Side-chain swaps in a minibinder against a bacterial transposase

The target is a bacterial transposase, or possibly one domain of it. The site lies mainly along its long C-terminal helix, where a stripe of leucines, isoleucines and tyrosines runs between charged and polar residues. The binder has 70 residues and forms two helices joined by a loop. All structures here are models, and every effect on binding is a prediction drawn from them, not a measurement.

Target sequence: MARYNRTDHMKSIHSSRKAQTQRKVDEAIQKLVRAKGKINFNSVASLAGVAKATLYNHSDIRERIETLRDQQANVSHPEMLKYKMDQNNKDAIIASLQRKIKKIEKENKELREQLKMAYGEIYKKI

Starting binder sequence: DREEMRELLESIMAADDDAKANVEKAMEAAESAPGEEARRILRDALEELQEMFRDFREMIPELMEMAREQ

The predicted pose of the binder on its target:
């Protein structure tokens, strides 16, 4: 009974390690995409903290990295720039800061006009 | 006196022109920068504008009071 349970336990651990490796690779790829970093087996292995051989041995991971590497090579000029700009436009914090900047610019313009009028009043009376 | 006030106001207007130019460049740089760097650039630009806004708000009543006291 206990030995029967041990085999299932070892299978569960193996499955959990594969899932953990997948999560590390996914996170590494997302970080490389956000940083506009070069995606290849070396960079993914380094950032994910896994051996490069591990990436080759998981066929789904291997294919995903090869696809992204090839796509990045084909998009290095115009599509990479559009992707970068699209990511910045979707950042909610960046959008909020841009709105605040626009609002204060308008308010400062109005105050600048008031300052000019106040200066003109002093000049006329002096 | 009047000449000192004129020079102060010209200096303030020149500083506002510089701040607007810096904000314009910051907005352009943020469009091509990584997300964290873009946030820093925009925060710095916002702080500069907020300082100019505070300066204008503080000066206008002082100038109006000086005009009344003439």
């Amino acid at each position: 009974m206990a030995r029967y349970n041990r085999t299932d336990h070892m299978k569960s651990i193996h499955s959990s390690r594969k899932a953990q490796t997948q999560r590390k690779v996914d996170e590494a790829i997302q970080k490389l995409v956000r940083a506009k970093g070069k995606i290849n087996f070396n960079s993914v292995a380094s950032l994910a903290g896994v051996a490069k051989a591990t990436l080759y041995n998981h066929s789904d991971i291997r294919e995903r990295i090869e696809t992204l590497r090839d796509q990045q090579a084909n998009v290095s000029h115009p599509e990479m720039l559009k992707y970068k700009m699209d990511q910045n436009n979707k950042d909610a914090i960046i959008a909020s800061l841009q709105r605040k900047i626009k609002k204060i610019e308008k308010e400062n313009k109005e105050l600048r006009e008031q300052l000019k009028m106040a200066y003109g009043e002093i000049y006329k009376k002096i | 006196d009047r000449e000192e006030m004129r020079e102060l106001l010209e200096s303030i207007m020149a500083a506002d022109d510089d701040a607007k130019a810096n904000v314009e460049k910051a907005m352009e740089a943020a469009e091509s920068a990584p997300g964290e760097e873009a946030r820093r650039i925009l925060r710095d630009a916002l702080e500069e504008l907020q300082e100019m806004f505070r300066d204008f708000r503080e000066m206008i009543p002082e100038l109006m009071e000086m005009a009344r006291e003439q």

Each trial alters the best design so far, initially the starting binder, and is compared with it.

Trial 1. Introducing aspartate 16 to glutamine, leucine 42 to isoleucine, arginine 43 to isoleucine and leucine 46 to glutamate lowers the binder's predicted affinity. No reliable bound arrangement emerges. The swaps remove the charge that pairs with target Arg112 and alter three second-helix residues that cover the target between Ile94 and Ile101. Their effects cannot be separated, and none is kept.

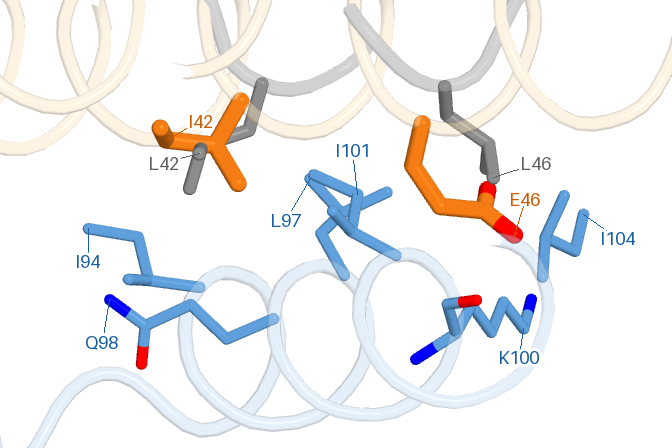
Leucine 42 to isoleucine and leucine 46 to glutamate near target Ile94, Leu97, Lys100 and Ile101, with old side chains gray, new ones orange and target residues blue. Only one of the repeated predictions is pictured each time, with dashes for its possible hydrogen bonds; the text counts only contacts that most of the models share.

Trial 2. Alanine 33 to histidine is a probable impairment. The backbone of this loop alanine hydrogen-bonds to target Asn88, and the variant cannot be placed with confidence. A larger side chain may disturb the turn, but the contacts do not establish a cause. Alanine stays.

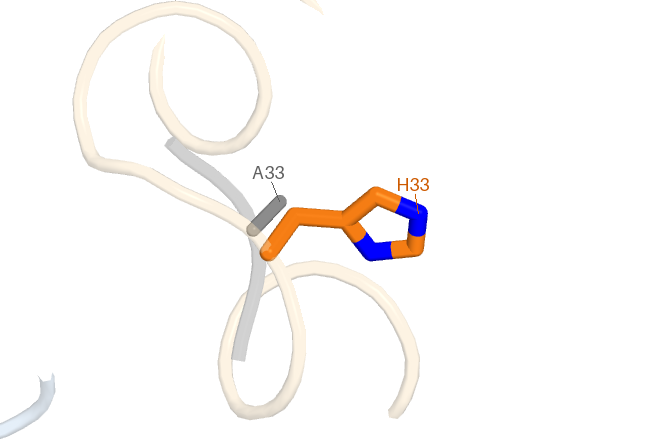
Alanine 33 to histidine, with no target residue near enough to be drawn.

Trial 3. In the leucine 9 to tyrosine variant, the binder's modeled hold on the target is much stronger. The first-helix leucine touches target Leu115 and Tyr119, and tyrosine keeps both while reaching Lys116. The binder also shifts, bringing its Arg57 against target Leu111 and drawing its Gln50 back from Ile104. The broader ring probably covers this largely nonpolar patch more fully. The swap is carried forward.

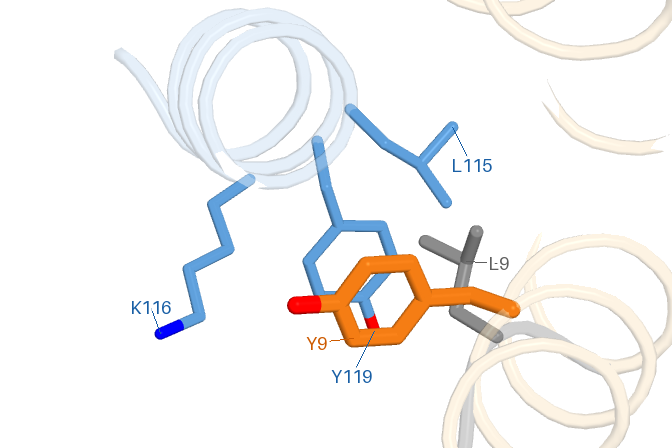
Leucine 9 to tyrosine beside target Leu115, Lys116 and Tyr119.

Trial 4. The phenylalanine 53 to tryptophan variant is predicted to engage the target more strongly than the best design so far. Both second-helix rings lie against target Leu111, and both residues form a backbone hydrogen bond with Asn108. Tryptophan adds a hydrogen bond to target Glu107, and a shift brings binder Arg2 against target Ile126. A ring with a hydrogen-bond donor seems to suit this border between nonpolar and acidic surface. Trp53 is retained.

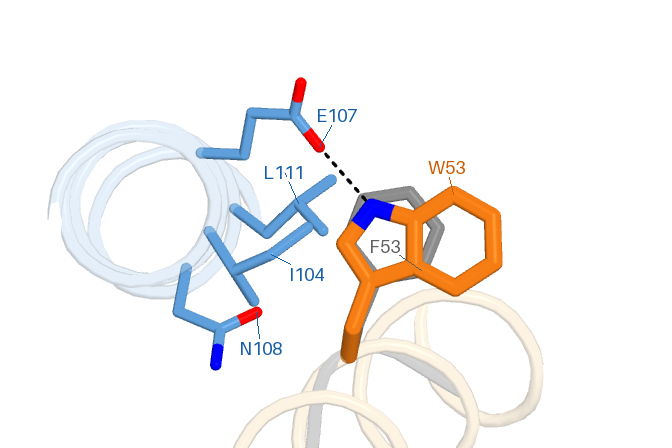
Phenylalanine 53 to tryptophan among target Ile104, Glu107, Asn108 and Leu111.

Trial 5. With alanine 38 to valine, computed affinity falls sharply. Alanine sits near the start of the second helix, against target Ile94, and the valine variant has no dependable docking position. The branched side chain may crowd a close fit, and valine is also a poorer helix former. The swap is dropped.

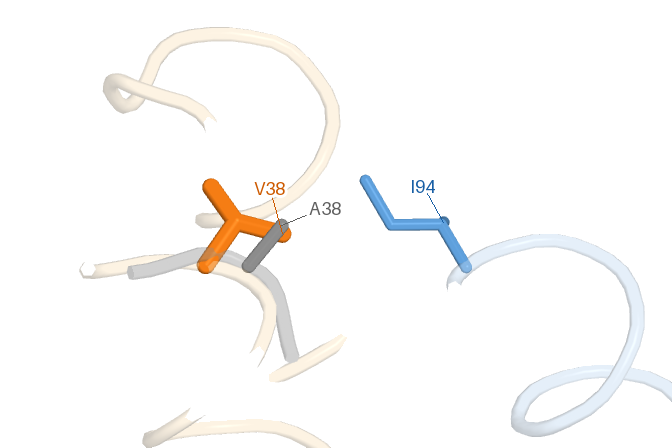
Alanine 38 to valine next to target Ile94.

Trial 6. Modeling aspartate 16 to glutamate, lysine 20 to valine, glutamate 48 to arginine and phenylalanine 56 to glutamate suggests far poorer binding. The complex becomes uncertain. Phe56 normally covers target Asn108, Leu111, Arg112 and Leu115, so a charge there is a plausible, though unisolated, cause. Any benefit from moving the positive charge of binder Lys20 away from Arg112 is hidden, and Glu48 has no lasting target contact to lose. All four are discarded.

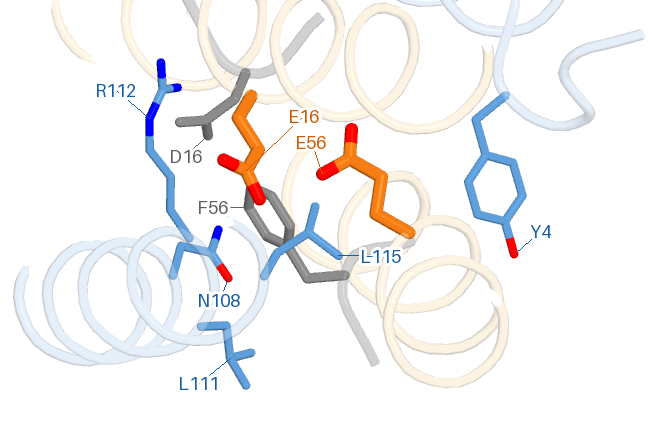
Phenylalanine 56 to glutamate and aspartate 16 to glutamate near target Asn108, Leu111, Arg112 and Leu115.

Trial 7. Introducing aspartate 17 to proline, alanine 45 to isoleucine, glutamate 58 to methionine and leucine 63 to phenylalanine greatly reduces predicted affinity. The model settles on no trustworthy complex. Proline removes a salt bridge to target Arg112 and may kink the first helix. Extra bulk could also crowd position 45, which grazes target Ile101, or position 63, which meets Leu115, Ala118, Tyr119 and Ile122. No single cause can be assigned, and the set is rejected.

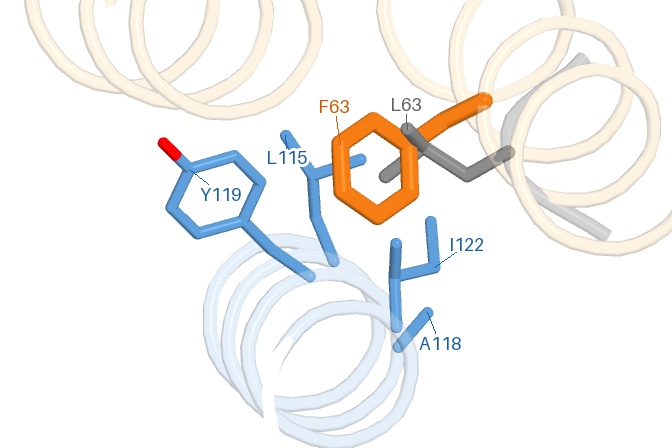
Leucine 63 to phenylalanine beside target Leu115, Ala118, Tyr119 and Ile122.

Trial 8. Leucine 42 to glutamate is probably a severe impairment. Leucine nestles among target Ile94, Leu97, Gln98 and Ile101, whereas the variant finds no convincing placement. Burying a carboxylate in such nonpolar surroundings would strip it of water with little compensation. Leucine stays.

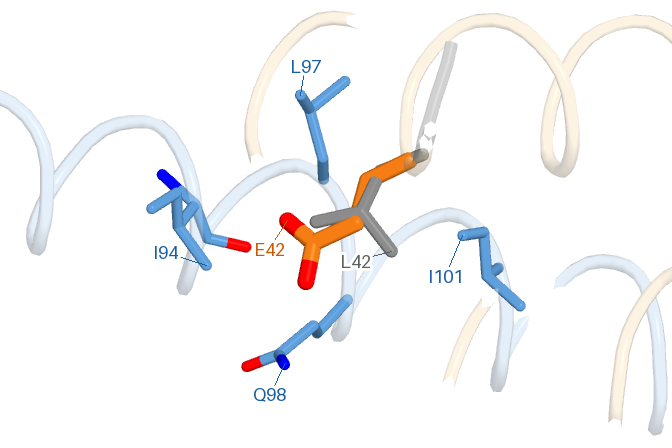
Leucine 42 to glutamate among target Ile94, Leu97, Gln98 and Ile101.

Trial 9. In the glutamine 50 to isoleucine variant, the predicted hold on the target is essentially unchanged. Either side chain only brushes target Ile104, and a shift of the binder costs its Arg43 the contact with target Leu97. The position appears too peripheral to profit from a nonpolar group. The swap is not adopted.

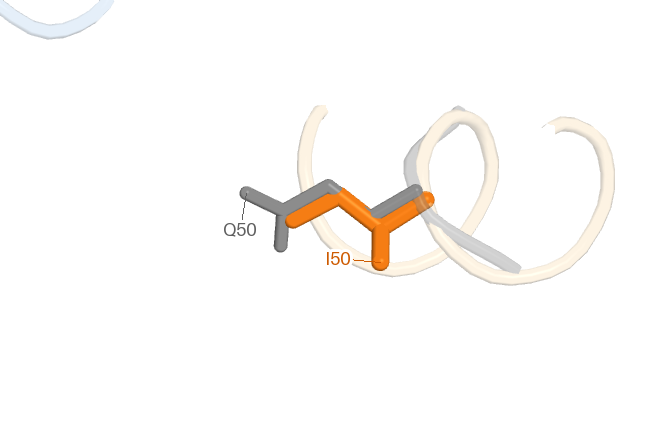
Glutamine 50 to isoleucine, with no target residue within drawing range.

Trial 10. The alanine 45 to serine variant is expected to engage the target less strongly than the best design so far. Both residues graze target Ile101, and the shifted binder even gains a contact between its Trp53 and target Ile104. The contacts thus leave the loss unexplained, although serine's lower helix propensity may contribute. Alanine remains.

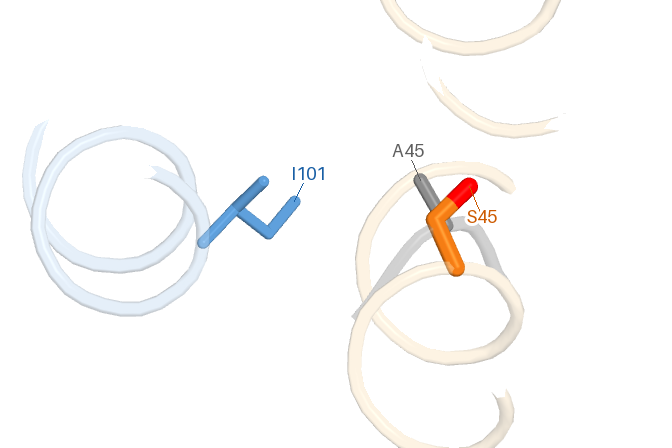
Alanine 45 to serine near target Ile101.

Trial 11. With arginine 2 to isoleucine, arginine 39 to tryptophan, methionine 59 to leucine and isoleucine 60 to threonine, computed affinity drops steeply. The binding arrangement is left unresolved. Before the swaps, Arg2 touches target Ile126, Arg39 lies along Lys90 and Ile93, and Met59 and Ile60 share Leu115, with Ile60 also meeting Leu111. Threonine may weaken that nonpolar cover, but any of the four could be responsible. None is kept.

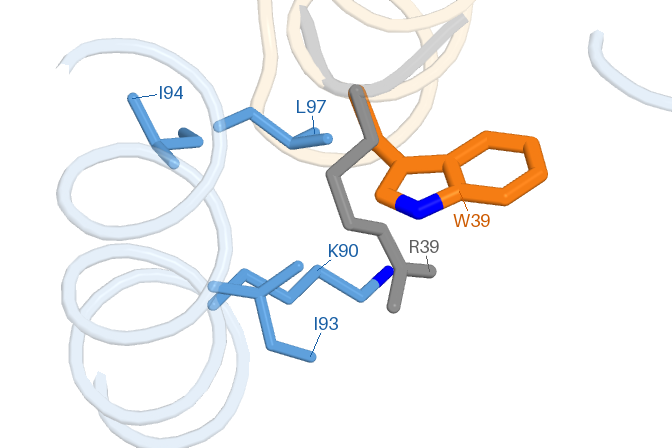
Arginine 39 to tryptophan near target Lys90, Ile93, Ile94 and Leu97.

Trial 12. Modeling arginine 40 to lysine suggests about the same binding. The binder moves, but neither second-helix side chain makes a persistent target contact, and the positive charge is conserved. The best design so far keeps its arginine.

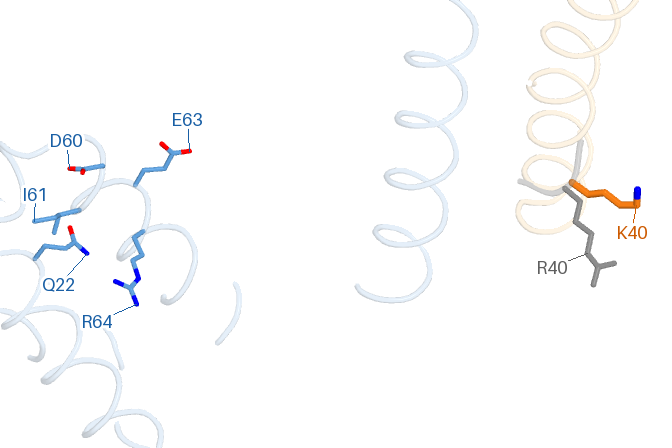
Arginine 40 to lysine near target Asp60, Glu63 and Arg64.

Trial 13. Introducing leucine 42 to asparagine greatly decreases predicted affinity. Asparagine still reaches target Leu97 and Ile101 but loses Ile94 and Gln98. Together with trial 8, this suggests that the patch needs a sizable nonpolar side chain and disfavors even an uncharged polar one. Leucine is again retained.

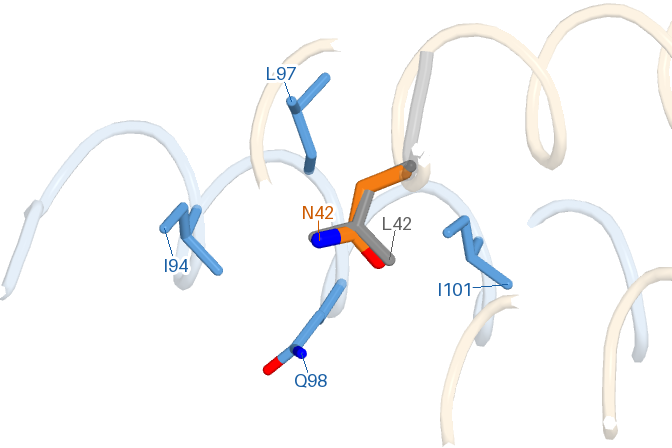
Leucine 42 to asparagine among target Ile94, Leu97, Gln98 and Ile101.

Trial 14. Aspartate 16 to asparagine is a probable large impairment. The swap nearly preserves shape but removes the charge behind a salt bridge to target Arg112, and the variant cannot be docked reliably. That charge pair therefore seems important. Glutamate preserves the charge in trial 6, but the accompanying swaps obscure whether it could substitute. Aspartate stays.

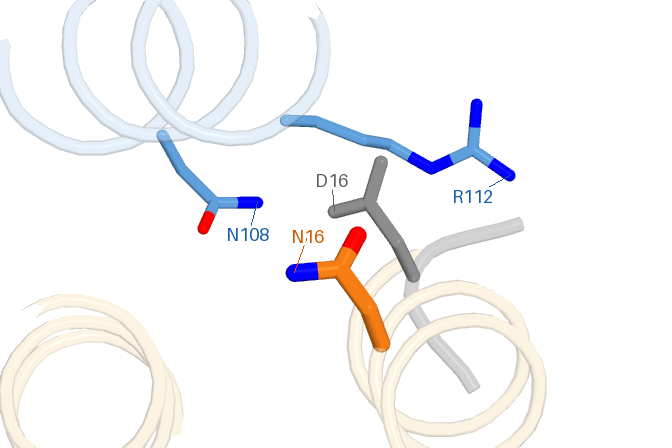
Aspartate 16 to asparagine beside target Asn108 and Arg112.

Trial 15. In the variant combining valine 23 to isoleucine, leucine 49 to alanine, leucine 63 to valine and methionine 66 to phenylalanine, the modeled hold is stronger. Ile23 rests against target Glu105, which valine only skims. Ala49 gives up target Ile101 and Glu105 but keeps Ile104 and the backbone hydrogen bond with Asn108. Val63 releases target Ile122, while Phe66 makes a fuller contact there than methionine does. The binder shifts, and its Ile12 joins target Leu115. Redistributing bulk may let the helices seat better, though no swap can be credited alone. All four are carried forward.

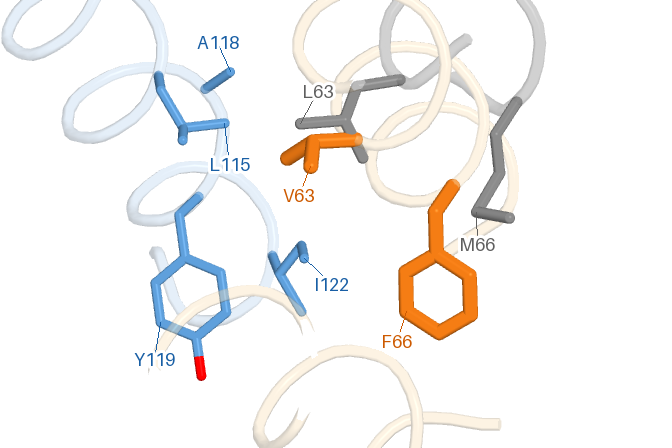
Leucine 63 to valine and methionine 66 to phenylalanine along target Leu115, Ala118, Tyr119 and Ile122.

Trial 16. The variant with arginine 2 to isoleucine, arginine 6 to glutamate, alanine 45 to glutamine and glutamine 50 to asparagine is predicted to engage the target far less strongly. Position 2 trades target Tyr123 for Ile122 and Ile126, Glu6 lies closer against target Tyr119, and positions 45 and 50 remain marginal. As the binder shifts, its Trp53 gains target Ile104 and its Met13 loses Lys116. These exchanges do not readily explain so large a loss. The set is discarded.

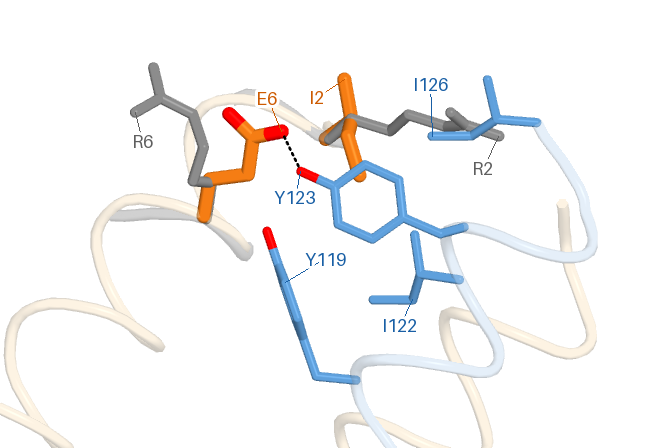
Arginine 2 to isoleucine and arginine 6 to glutamate near target Tyr119, Ile122, Tyr123 and Ile126.

Trial 17. With alanine 49 to valine, phenylalanine 56 to arginine, methionine 59 to alanine and alanine 67 to phenylalanine, computed affinity is much lower. No credible complex results. The swaps at 56 and 59 remove nonpolar cover from target Leu115, and Arg56 could repel target Arg112. The other two add bulk where alanines meet target Ile104 and the Glu121 and Ile122 pair. These explanations remain untested individually, and all four swaps are dropped.

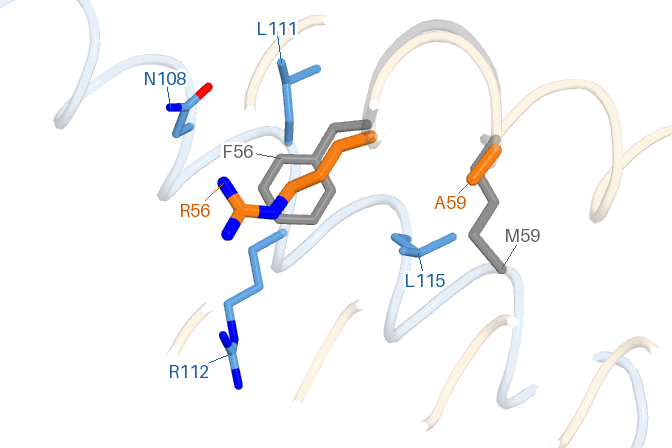
Phenylalanine 56 to arginine and methionine 59 to alanine near target Leu111, Arg112 and Leu115.

Trial 18. Modeling isoleucine 23 to serine, arginine 43 to methionine, alanine 49 to glutamate and alanine 67 to valine suggests much poorer binding. Ser23 hydrogen-bonds to target Glu105, Met43 keeps Leu97, and Val67 exchanges Glu121 for a backbone hydrogen bond with Lys125. Glu49 adds a hydrogen bond to target Asn108 but places its charge beside Glu105. The binder shifts, and its Ala33 and Gly35 lose their backbone bonds to target Asn88. Repulsion and the loosened loop may outweigh the new bonds. None of the swaps is kept.

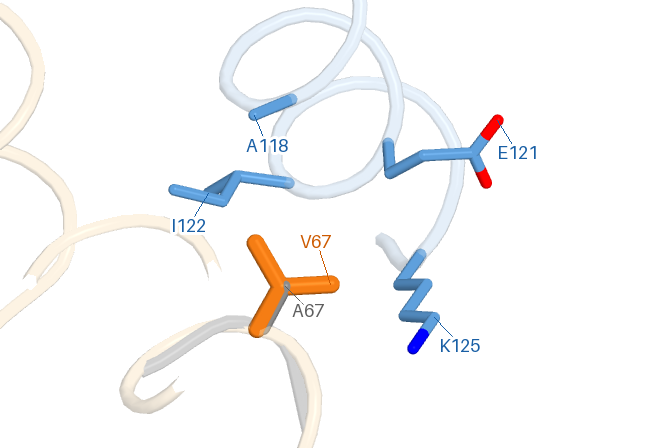
Alanine 67 to valine near target Ala118, Glu121, Ile122 and Lys125.

The best design overall comes from trial 15 and is predicted to bind far better than the starting binder. It carries Tyr9, Ile23, Ala49, Trp53, Val63 and Phe66.

Final binder sequence: DREEMRELYESIMAADDDAKANIEKAMEAAESAPGEEARRILRDALEEAQEMWRDFREMIPEVMEFAREQ

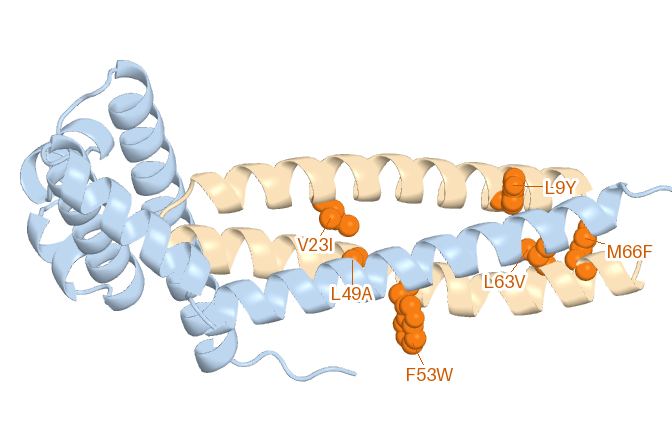
The final complex, with the target pale blue, the binder pale orange and side chains that differ from the start as orange spheres.

The predictions favor a binder that covers the target's nonpolar stripe and complements the charges beside it. Single swaps give the clearest guidance: leucine at 42 against target Ile94, Leu97 and Ile101, tyrosine at 9 over Leu115, Lys116 and Tyr119, tryptophan at 53 between Leu111 and Glu107, and aspartate at 16 opposite Arg112. Alanine is favored over the alternatives tried alone at 33, 38 and 45, whereas positions 40 and 50 tolerate the swaps tried alone there.

With less certainty, because the evidence comes from combined swaps, the models favor Asp17 as a second partner for target Arg112, nonpolar side chains at 46, 56, 59 and 60, and Ile23, Ala49, Val63 and Phe66 as a group. They disfavor polar or charged residues on the nonpolar stripe, neutralizing position 16, and added bulk at 33 or 38. Like charges placed near target Glu105 or Arg112 are also suspect, and extra contacts alone do not ensure better predicted binding.